Design review of an antibody Fv against a Chloroflexota LigA domain protein

This site asked one binder to satisfy opposite charges: a helix rich in glutamates, another bearing a pair of arginines, and beside them a loop of threonine, proline and histidine. Covering such polar groups strips away their water, a cost that well-placed hydrogen bonds and salt bridges must repay. The target was an extradiol ring-cleavage dioxygenase LigAB LigA subunit domain-containing protein from Chloroflexota.

Target sequence: MSSLQLNAIATRALLDNQFQAAILNGPRRERLNDFDLSEEEIEAVMSIEAPNVDLFIRRLGHLMTTPHLAA

Starting Fv: VH: DVQLQESGPSLVKPSQTLSLTCSVTGDSVSRRSWSWIRKFPGNRLEYMGYVRYDGTIYYNPSLKSRISITRDTSKNQYYLDLNSVTTEDTATYYCANVRGNYWGQGTLVTVSA VL: DIVLTQSPATLSVTPGNSVSLSCRASQSVKELVHWYQQKSHESPRLLIKAADERVSGIPSRFSGSGSGTDFTLSINSVETEDFGMYFCQQGLSEPETFGGGTKLEIK

This is the structural model for those sequences.
Amino acid sequence: MSSLQLNAIATRALLDNQFQAAILNGPRRERLNDFDLSEEEIEAVMSIEAPNVDLFIRRLGHLMTTPHLAA
Amino acid sequence: DVQLQESGPSLVKPSQTLSLTCSVTGDSVSRRSWSWIRKFPGNRLEYMGYVRYDGTIYYNPSLKSRISITRDTSKNQYYLDLNSVTTEDTATYYCANVRGNYWGQGTLVTVSA
Amino acid sequence: DIVLTQSPATLSVTPGNSVSLSCRASQSVKELVHWYQQKSHESPRLLIKAADERVSGIPSRFSGSGSGTDFTLSINSVETEDFGMYFCQQGLSEPETFGGGTKLEIK
């Protein structure tokens, strides 16, 4: 349902250094509120433990392939 | 913090319906996706099904026609109904969120004549 | 259904030693294998999600690896509280399925 939104998050994390910093080390939940995500989806992304953007994107990709989160 | 607790009968007779309740505290049942999982004697786990936050339901095909999962937002609970049980449905039943980080304590249900 | 085969069925270990637990899938599950611990009279506890992501609060002696069909849970320097059952679960294809478990016991 929100794989389009999760893709948008991934793309922005790669292209926008301020957004990337916020997602990795800053106010991630505030940045996620800019997207059309359910509370379940926000909590799933908040649970991602990643020290760098490449791992964050990879683990975000795992959410996009998980049946109960996918559209 | 989110907590789950199963409740229901511990003994059910063959051919009857097994009905269990999962009571959720610390969050609204409508905000998460919830599952039922059972563990048979001999440590075999079976994923029974789930209800998503948007109301979408999934049932394991091995249980289709017999299983129903529902929720009640006013009571903050979700439910399992398993029809036409046999002794092979004897198991410990768990409620859990679909991401698997919150689990109830489990409740043993024995199906016996 | 995707079958997950865990081996060995039982692993006897002296505390302080390290172990590896195997989970093999009947077809590719990409990286979507999750690992659970279940001690006697407790509910399952999620340790590792998506092959290698340790859940917050899980001790660093637990680690996971693998992709495709072959997955490993490693426990460095086993502690007495680590004894119990370990299950892998695949989350790629419905119905999600579990392995048969590995019992970790004191030698």

All structures and outcomes were computed predictions, judged at the interface, and none was measured. Numbering runs sequentially along each chain rather than by an antibody scheme. Binder residues are marked VH or VL, and unmarked residues belong to the target. Each candidate was built from, and compared with, the incumbent, the best design up to that point.

1. VL Ser56→Lys/Gly91→Asp/Glu96→Met gave a predicted gain over the starting design. VL Gly91 had only grazed Thr66 and Pro67, whereas the aspartate hydrogen-bonded to Thr66 and His68 and added a backbone bond to Thr66. VL 56 stayed at the fringe of Glu49, and VL Met96 merely brushed Pro67 and His68. A carboxylate suits hydroxyl and imidazole partners, making the aspartate a plausible contributor, though it was not tested alone. All three mutations were carried forward.

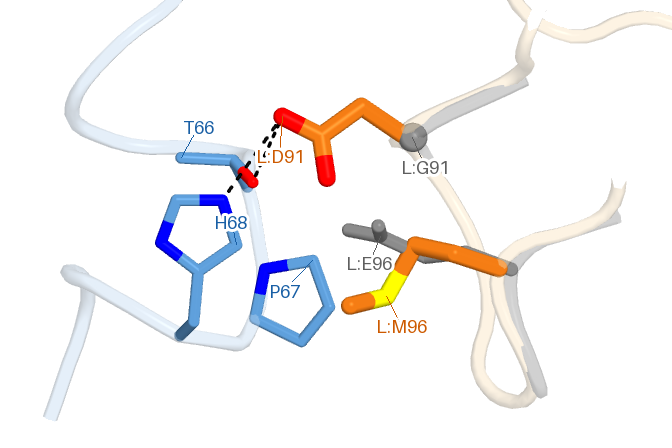
VL Gly91→Asp/Glu96→Met beside Thr66, Pro67 and His68, with old side chains gray, new ones orange and target residues blue. The close-ups each come from a single predicted structure, whose polar contacts are dashed; the text goes by what most predictions agree on, which may be fewer bonds.

2. VH Arg32→Leu/Val98→Pro with VL Glu94→His made the modelled interaction much weaker. VH Leu32 settled against Glu40, VH Arg31 gained salt bridges to Glu39 and Glu43, and VL 94 still lay against Pro67. However, VH 98 left His68, VH Arg99 lost its Glu40 salt bridge and Ala44 contact, and VL Asp91 lost its backbone bond to Thr66. These losses apparently outweighed the gains, but could not be traced to one mutation.

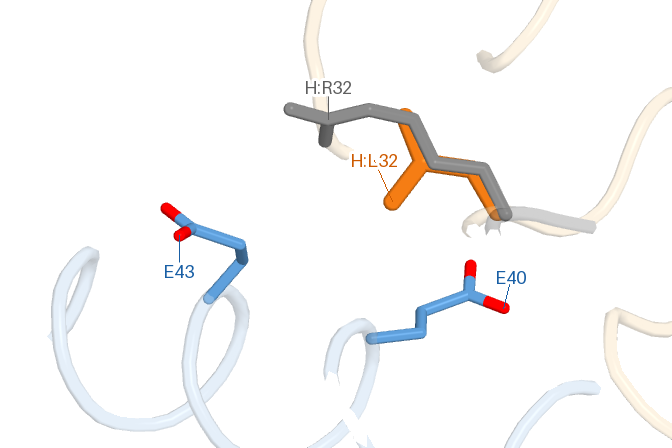
VH Arg32→Leu beside Glu40 and Glu43.

3. VH Arg32→Tyr/Val98→Thr with VL Glu53→Arg was far less likely to bind, by the model. No reliable binding pose emerged, so new contacts could not be read. VL Glu53 had formed a salt bridge with Arg59 and a hydrogen bond to the Glu49 backbone, and reversing its charge may have turned attraction into repulsion.

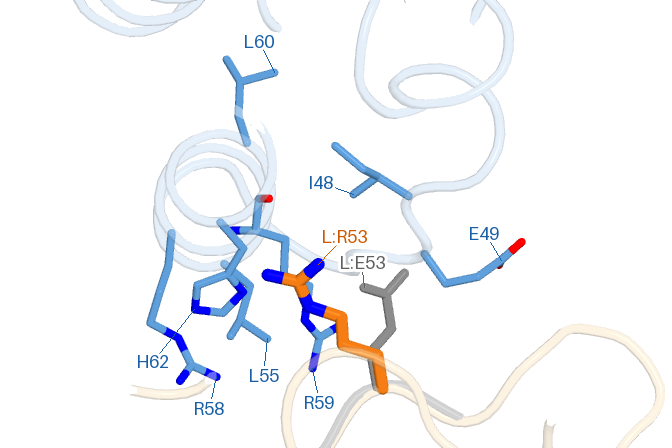
VL Glu53→Arg laid onto the earlier design's pose, near Glu49, Arg58 and Arg59.

4. VH Tyr50→Phe with VL Lys30→Arg/Glu53→Met brought a large predicted loss. VH Phe50 kept the ring contact with His68, and VL Arg30 scarcely reached Thr65. VL Met53 rested against Ile48, Glu49 and Arg59 without the glutamate's salt bridge or hydrogen bond. The bonds from VL Lys49 to Ser47 and from VH Arg99 to Glu40 also went, suggesting that nonpolar packing was a poor substitute for this polar network.

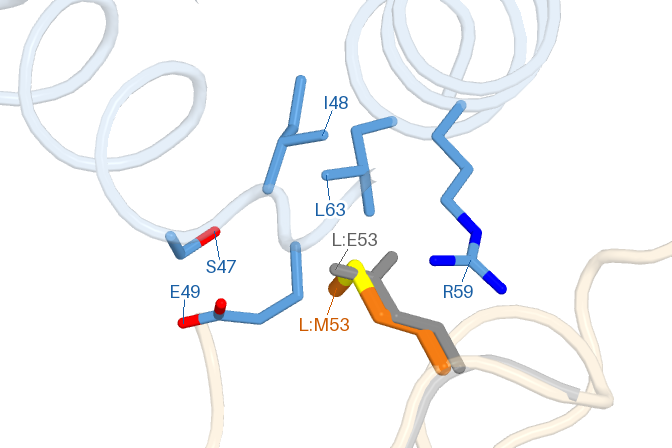
VL Glu53→Met among Ser47, Ile48, Glu49 and Arg59.

5. VH Arg31→Lys/Arg32→Leu with VL Leu32→Ile was predicted to bind more tightly. VH Lys31 stayed against Glu39 and added a backbone-to-backbone hydrogen bond with Glu40. VH Leu32 packed against Glu40, which the arginine had only skimmed, VH Ser33 gained a bond to it, and VH Arg99 reached Glu43. VL Ile32 kept His62 but gave up Thr65, while VL Asp91 traded its Thr66 bonds for packing. Close fit against the acidic helix may have mattered more than an extra positive charge. This candidate became the incumbent.

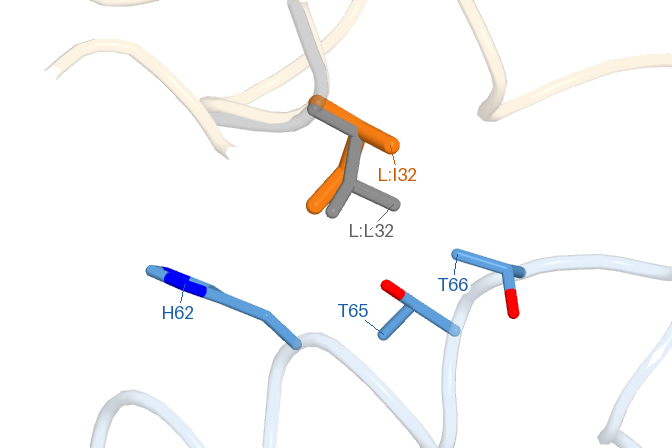
VL Leu32→Ile beside His62, Thr65 and Thr66.

6. For VH Leu32→His/Ser33→Asp with VL Asp52→Glu, the predicted effect was strongly negative. VH His32 hydrogen-bonded to Glu40, but VH Asp33 replaced the serine's bonds with a negative charge close to that same carboxylate. VL Glu52 bridged only to Arg59, where the aspartate had also engaged Arg58, and VL Asp91 lost its His68 bond. Repulsion at Glu40 was probably part of the cost.

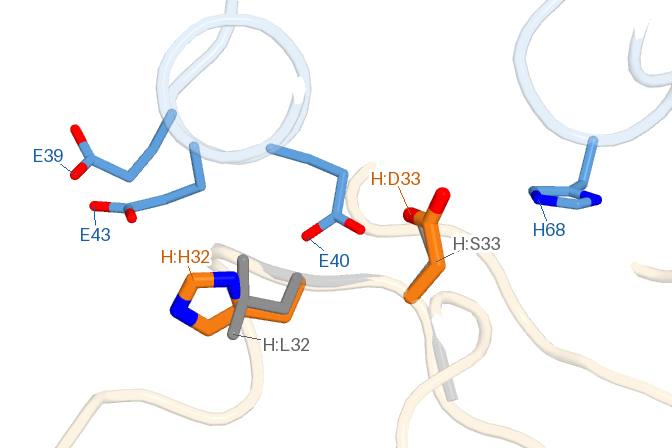
VH Leu32→His/Ser33→Asp with Glu39, Glu40, Glu43 and His68.

7. VH Tyr50→Asn/Arg52→Asn/Arg99→Gln was predicted to bind much more weakly. VH Asn50 lost the tyrosine's contact with His68, and VH Asn52 lost the arginine's bonds to the His68 and Ala70 backbones. VH Gln99 retained Ala44 but not the Glu40 salt bridge. The shorter, neutral side chains seemed to lack the reach for the loop and the charge for the helix.

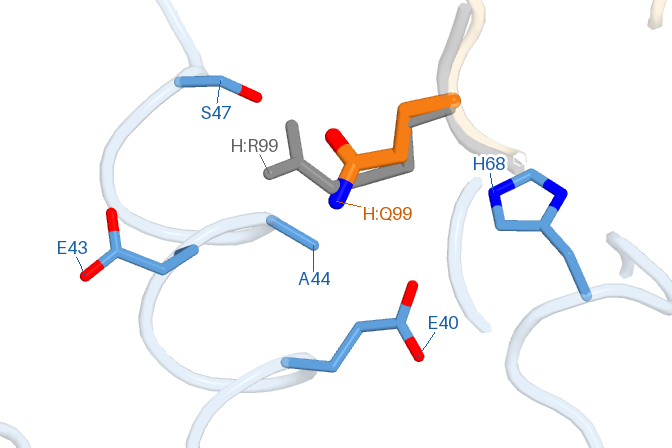
VH Arg99→Gln near Glu40, Glu43 and Ala44.

8. VH Leu32→Arg with VL Asp91→Thr/Glu94→His produced a large predicted loss. The restored VH Arg32 hardly met Glu40, and VL Thr91 lacked the aspartate's His68 bond and close contact with Thr66. VL His94 stayed against Pro67. Looser contact with both helix and loop was a likely explanation.

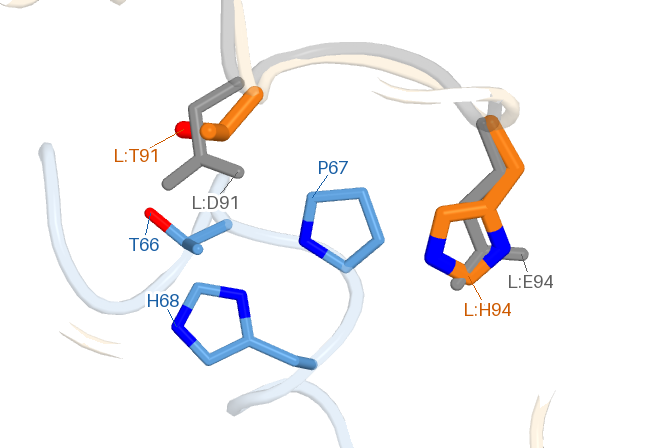
VL Asp91→Thr/Glu94→His beside Thr66, Pro67 and His68.

9. With VL Ile32→Lys/Asp91→Ala/Glu94→His, the modelled interaction became far weaker. VL Lys32 only grazed His62, where the isoleucine had packed, and VL Ala50 lost that ring too. VL Ala91 had no side-chain group to bond with His68. New contacts from VL His94 to Leu69 and VH Arg99 to Ser47 apparently could not offset the loosening at both target histidines.

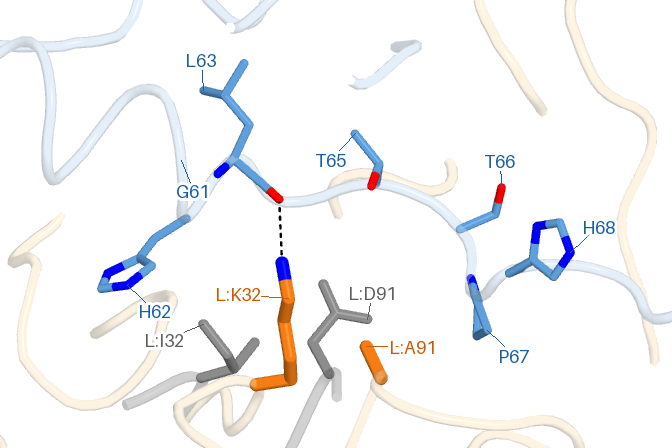
VL Ile32→Lys/Asp91→Ala with His62, Thr65, Thr66 and His68.

10. VH Tyr53→Asn with VL Lys49→Thr/Leu92→Gln left the Fv much less likely to bind, by the model, which could not place it with confidence. In the incumbent, VH Tyr53 lay across Ser38 and Glu40 and bonded to Glu41, while the framework residue VL Lys49 bonded to both backbone and side chain of Ser47. VL Leu92 was peripheral. Shortening the tyrosine and lysine may have removed two anchors at once.

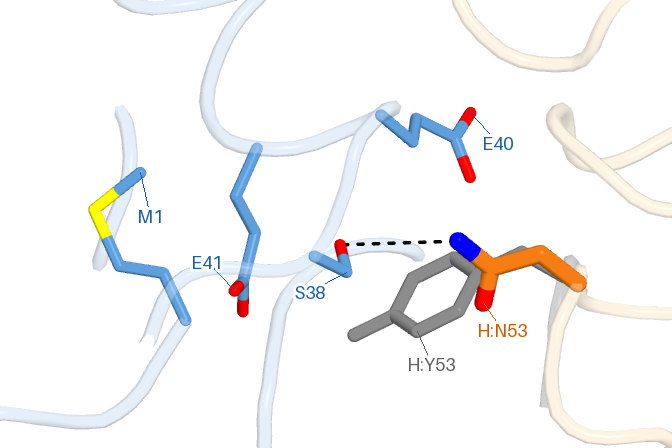
VH Tyr53→Asn near Ser38, Glu40 and Glu41.

11. VH Tyr53→Lys/Arg99→Gln with VL Glu94→Asp had a large negative predicted effect and yielded no dependable pose. The mutations removed the ring lying on the acidic helix and the charge paired with Glu40, and shortened the side chain against Pro67. A lysine might have seemed suited to the nearby glutamates, but it did not rescue this combination.

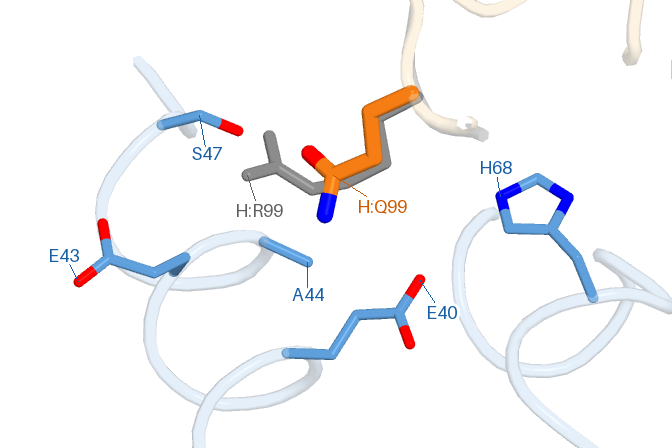
VH Arg99→Gln with Glu40, Glu43, Ala44 and Ser47.

12. VH Thr56→Asn/Val98→Pro/Asn101→Ser made the modelled interaction stronger. VH 56 and VH 101 had no consistent target contact before or after. VH Pro98 kept the valine's contact with His68, unlike in candidate 2, and VL Asp91 gained packing there, while VH Ser33 lost a bond to Glu40. The contacts did not clearly explain the gain, although a change in the shape or stiffness of CDR-H3 was possible. All three mutations entered the new incumbent.

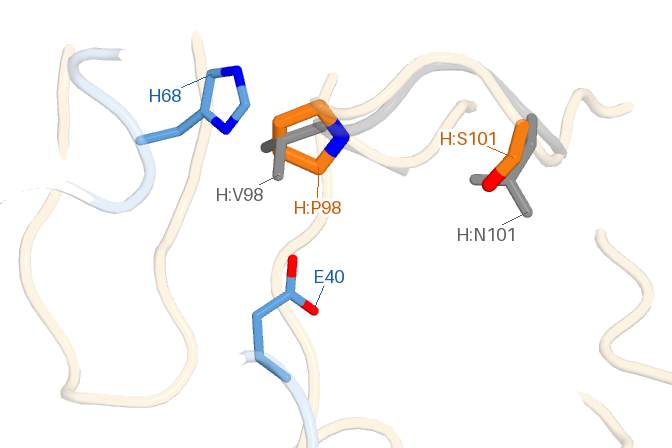
VH Val98→Pro/Asn101→Ser with Glu40 and His68.

13. VH Tyr50→Asn/Tyr53→Trp with VL Glu31→Thr was predicted to bind far more weakly, and its placement was uncertain. The original residues had served all three parts of the site: VH Tyr50 met His68, VH Tyr53 bonded to Glu41, and VL Glu31 paired with Arg58. Tryptophan is aromatic but lacks tyrosine's hydroxyl, and threonine cannot form a salt bridge, so several losses may have combined.

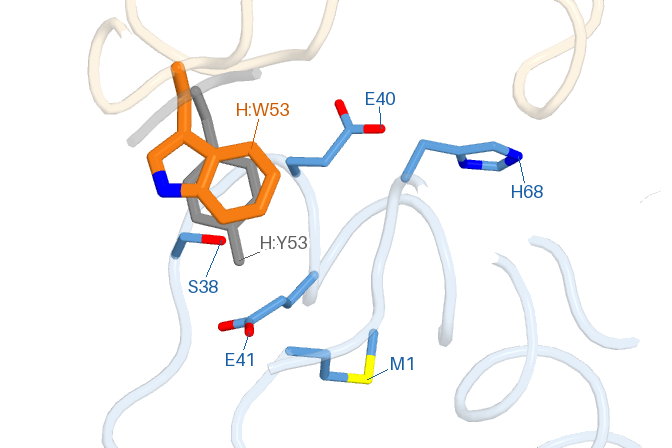
VH Tyr53→Trp laid onto the earlier design's pose, near Ser38, Glu40 and Glu41.

14. VH Leu32→Arg with VL Ile32→Leu/Asp91→Ala led to a steep predicted loss. VH Arg32 gave up the leucine's packing against Glu39 and Glu40, and VH Arg99 lost its salt bridge. VL Ala91 no longer held His68 and only brushed Thr66. VL Leu32 regained Thr65, which seemed small compensation for those contacts.

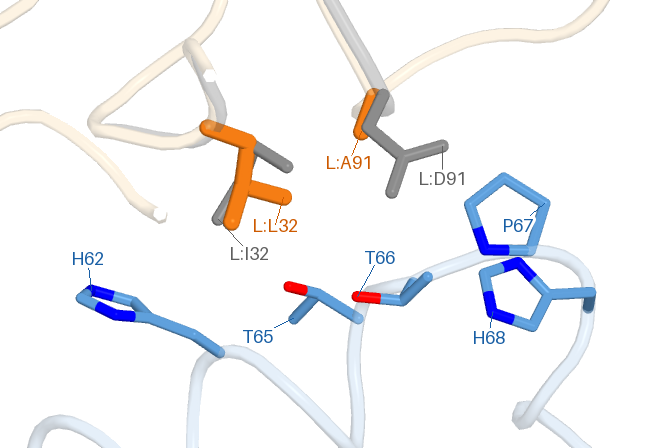
VL Ile32→Leu/Asp91→Ala beside His62, Thr65, Thr66 and His68.

15. For VH Leu32→Arg/Ser101→Leu with VL Ile32→Leu, the predicted effect was negative. VH Arg32 packed against Glu40 and Glu43, VH Leu101 stayed clear of the target, and VL Leu32 again added Thr65. VL Asp91 exchanged packing for hydrogen bonds to Thr66, and VL Glu31 lost its Arg58 salt bridge. Keeping VL Asp91 may explain why the loss was smaller than in candidate 14, though VH 101 also differed.

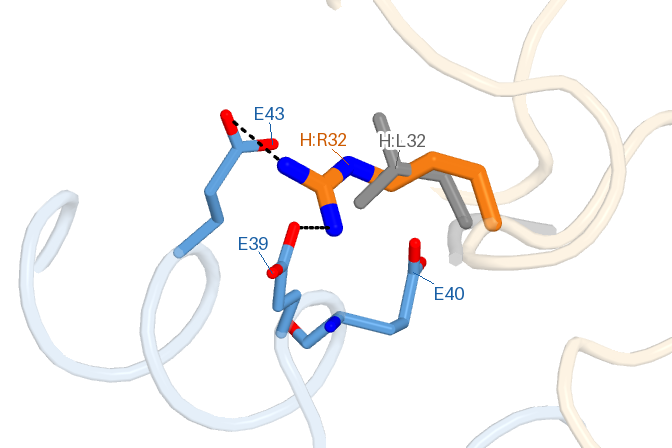
VH Leu32→Arg beside Glu39, Glu40 and Glu43.

16. VH Ser33→Tyr/Tyr53→Glu with VL Leu92→Ile greatly weakened the modelled interaction. VH Tyr33 kept the backbone bond to Glu40 and reached His68, but VH Arg52 lost its Ala70 bond and VL Asp91 its His68 packing. VH Glu53 retained only Ser38, giving up Glu40 and Glu41, and VL 92 remained marginal. An acid facing the acidic helix and added bulk near His68 were both plausible causes.

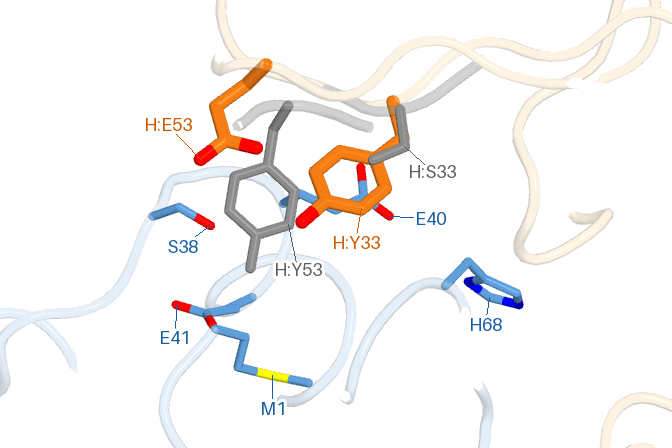
VH Ser33→Tyr/Tyr53→Glu with Ser38, Glu40, Glu41 and His68.

Candidate 12 was the best design overall, combining its own mutations with those of candidates 1 and 5. It showed a large predicted gain over the start, with a confidently modelled interface.

Final Fv: VH: DVQLQESGPSLVKPSQTLSLTCSVTGDSVSKLSWSWIRKFPGNRLEYMGYVRYDGNIYYNPSLKSRISITRDTSKNQYYLDLNSVTTEDTATYYCANPRGSYWGQGTLVTVSA VL: DIVLTQSPATLSVTPGNSVSLSCRASQSVKEIVHWYQQKSHESPRLLIKAADERVKGIPSRFSGSGSGTDFTLSINSVETEDFGMYFCQQDLSEPMTFGGGTKLEIK

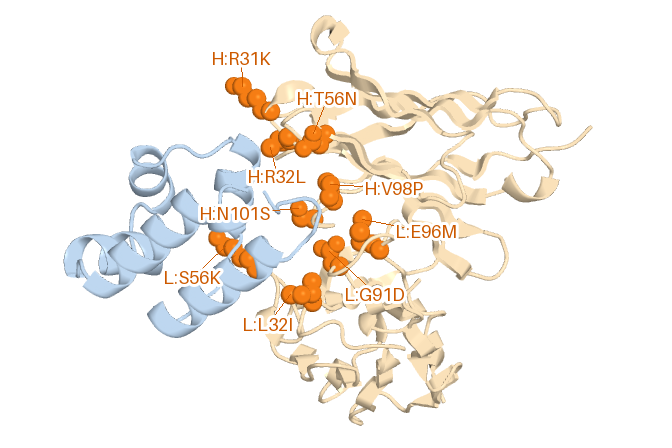
The final complex, with the target pale blue, the binder pale orange and side chains that differ from the start as orange spheres.

Because mutations always came in groups, the preferences at individual positions remained inferences. On the acidic helix, the predictions favored close fit with selective use of charge: backbone bonds to Glu40 from VH Lys31 and VH Ser33, nonpolar packing from VH Leu32, a hydrogen-bonding ring at VH Tyr53, and a salt bridge from VH Arg99. Every candidate that restored VH Arg32, replaced VH Tyr53, neutralized VH Arg99 or put an acid at VH 33 showed a predicted loss. VH Asp27 still sat near Glu39, an untested possible source of repulsion.

Opposite Arg58 and Arg59, the predictions favored the carboxylates of VL Glu31, VL Asp52 and VL Glu53, with VL Lys49 bonding to Ser47 and an aliphatic VL 32 against His62. Around His68 they favored the hydrogen bonding of VL Asp91, packing from VH Tyr50 and VH Pro98, and the long reach of VH Arg52 to the loop backbone. They argued against a positive charge at VL 32 or VL 53 and against removing the acid at VL 53 or VL 91. They also favored keeping VL Glu94 beside Pro67, since its replacements appeared only in losing candidates, although its contacts did not reveal why.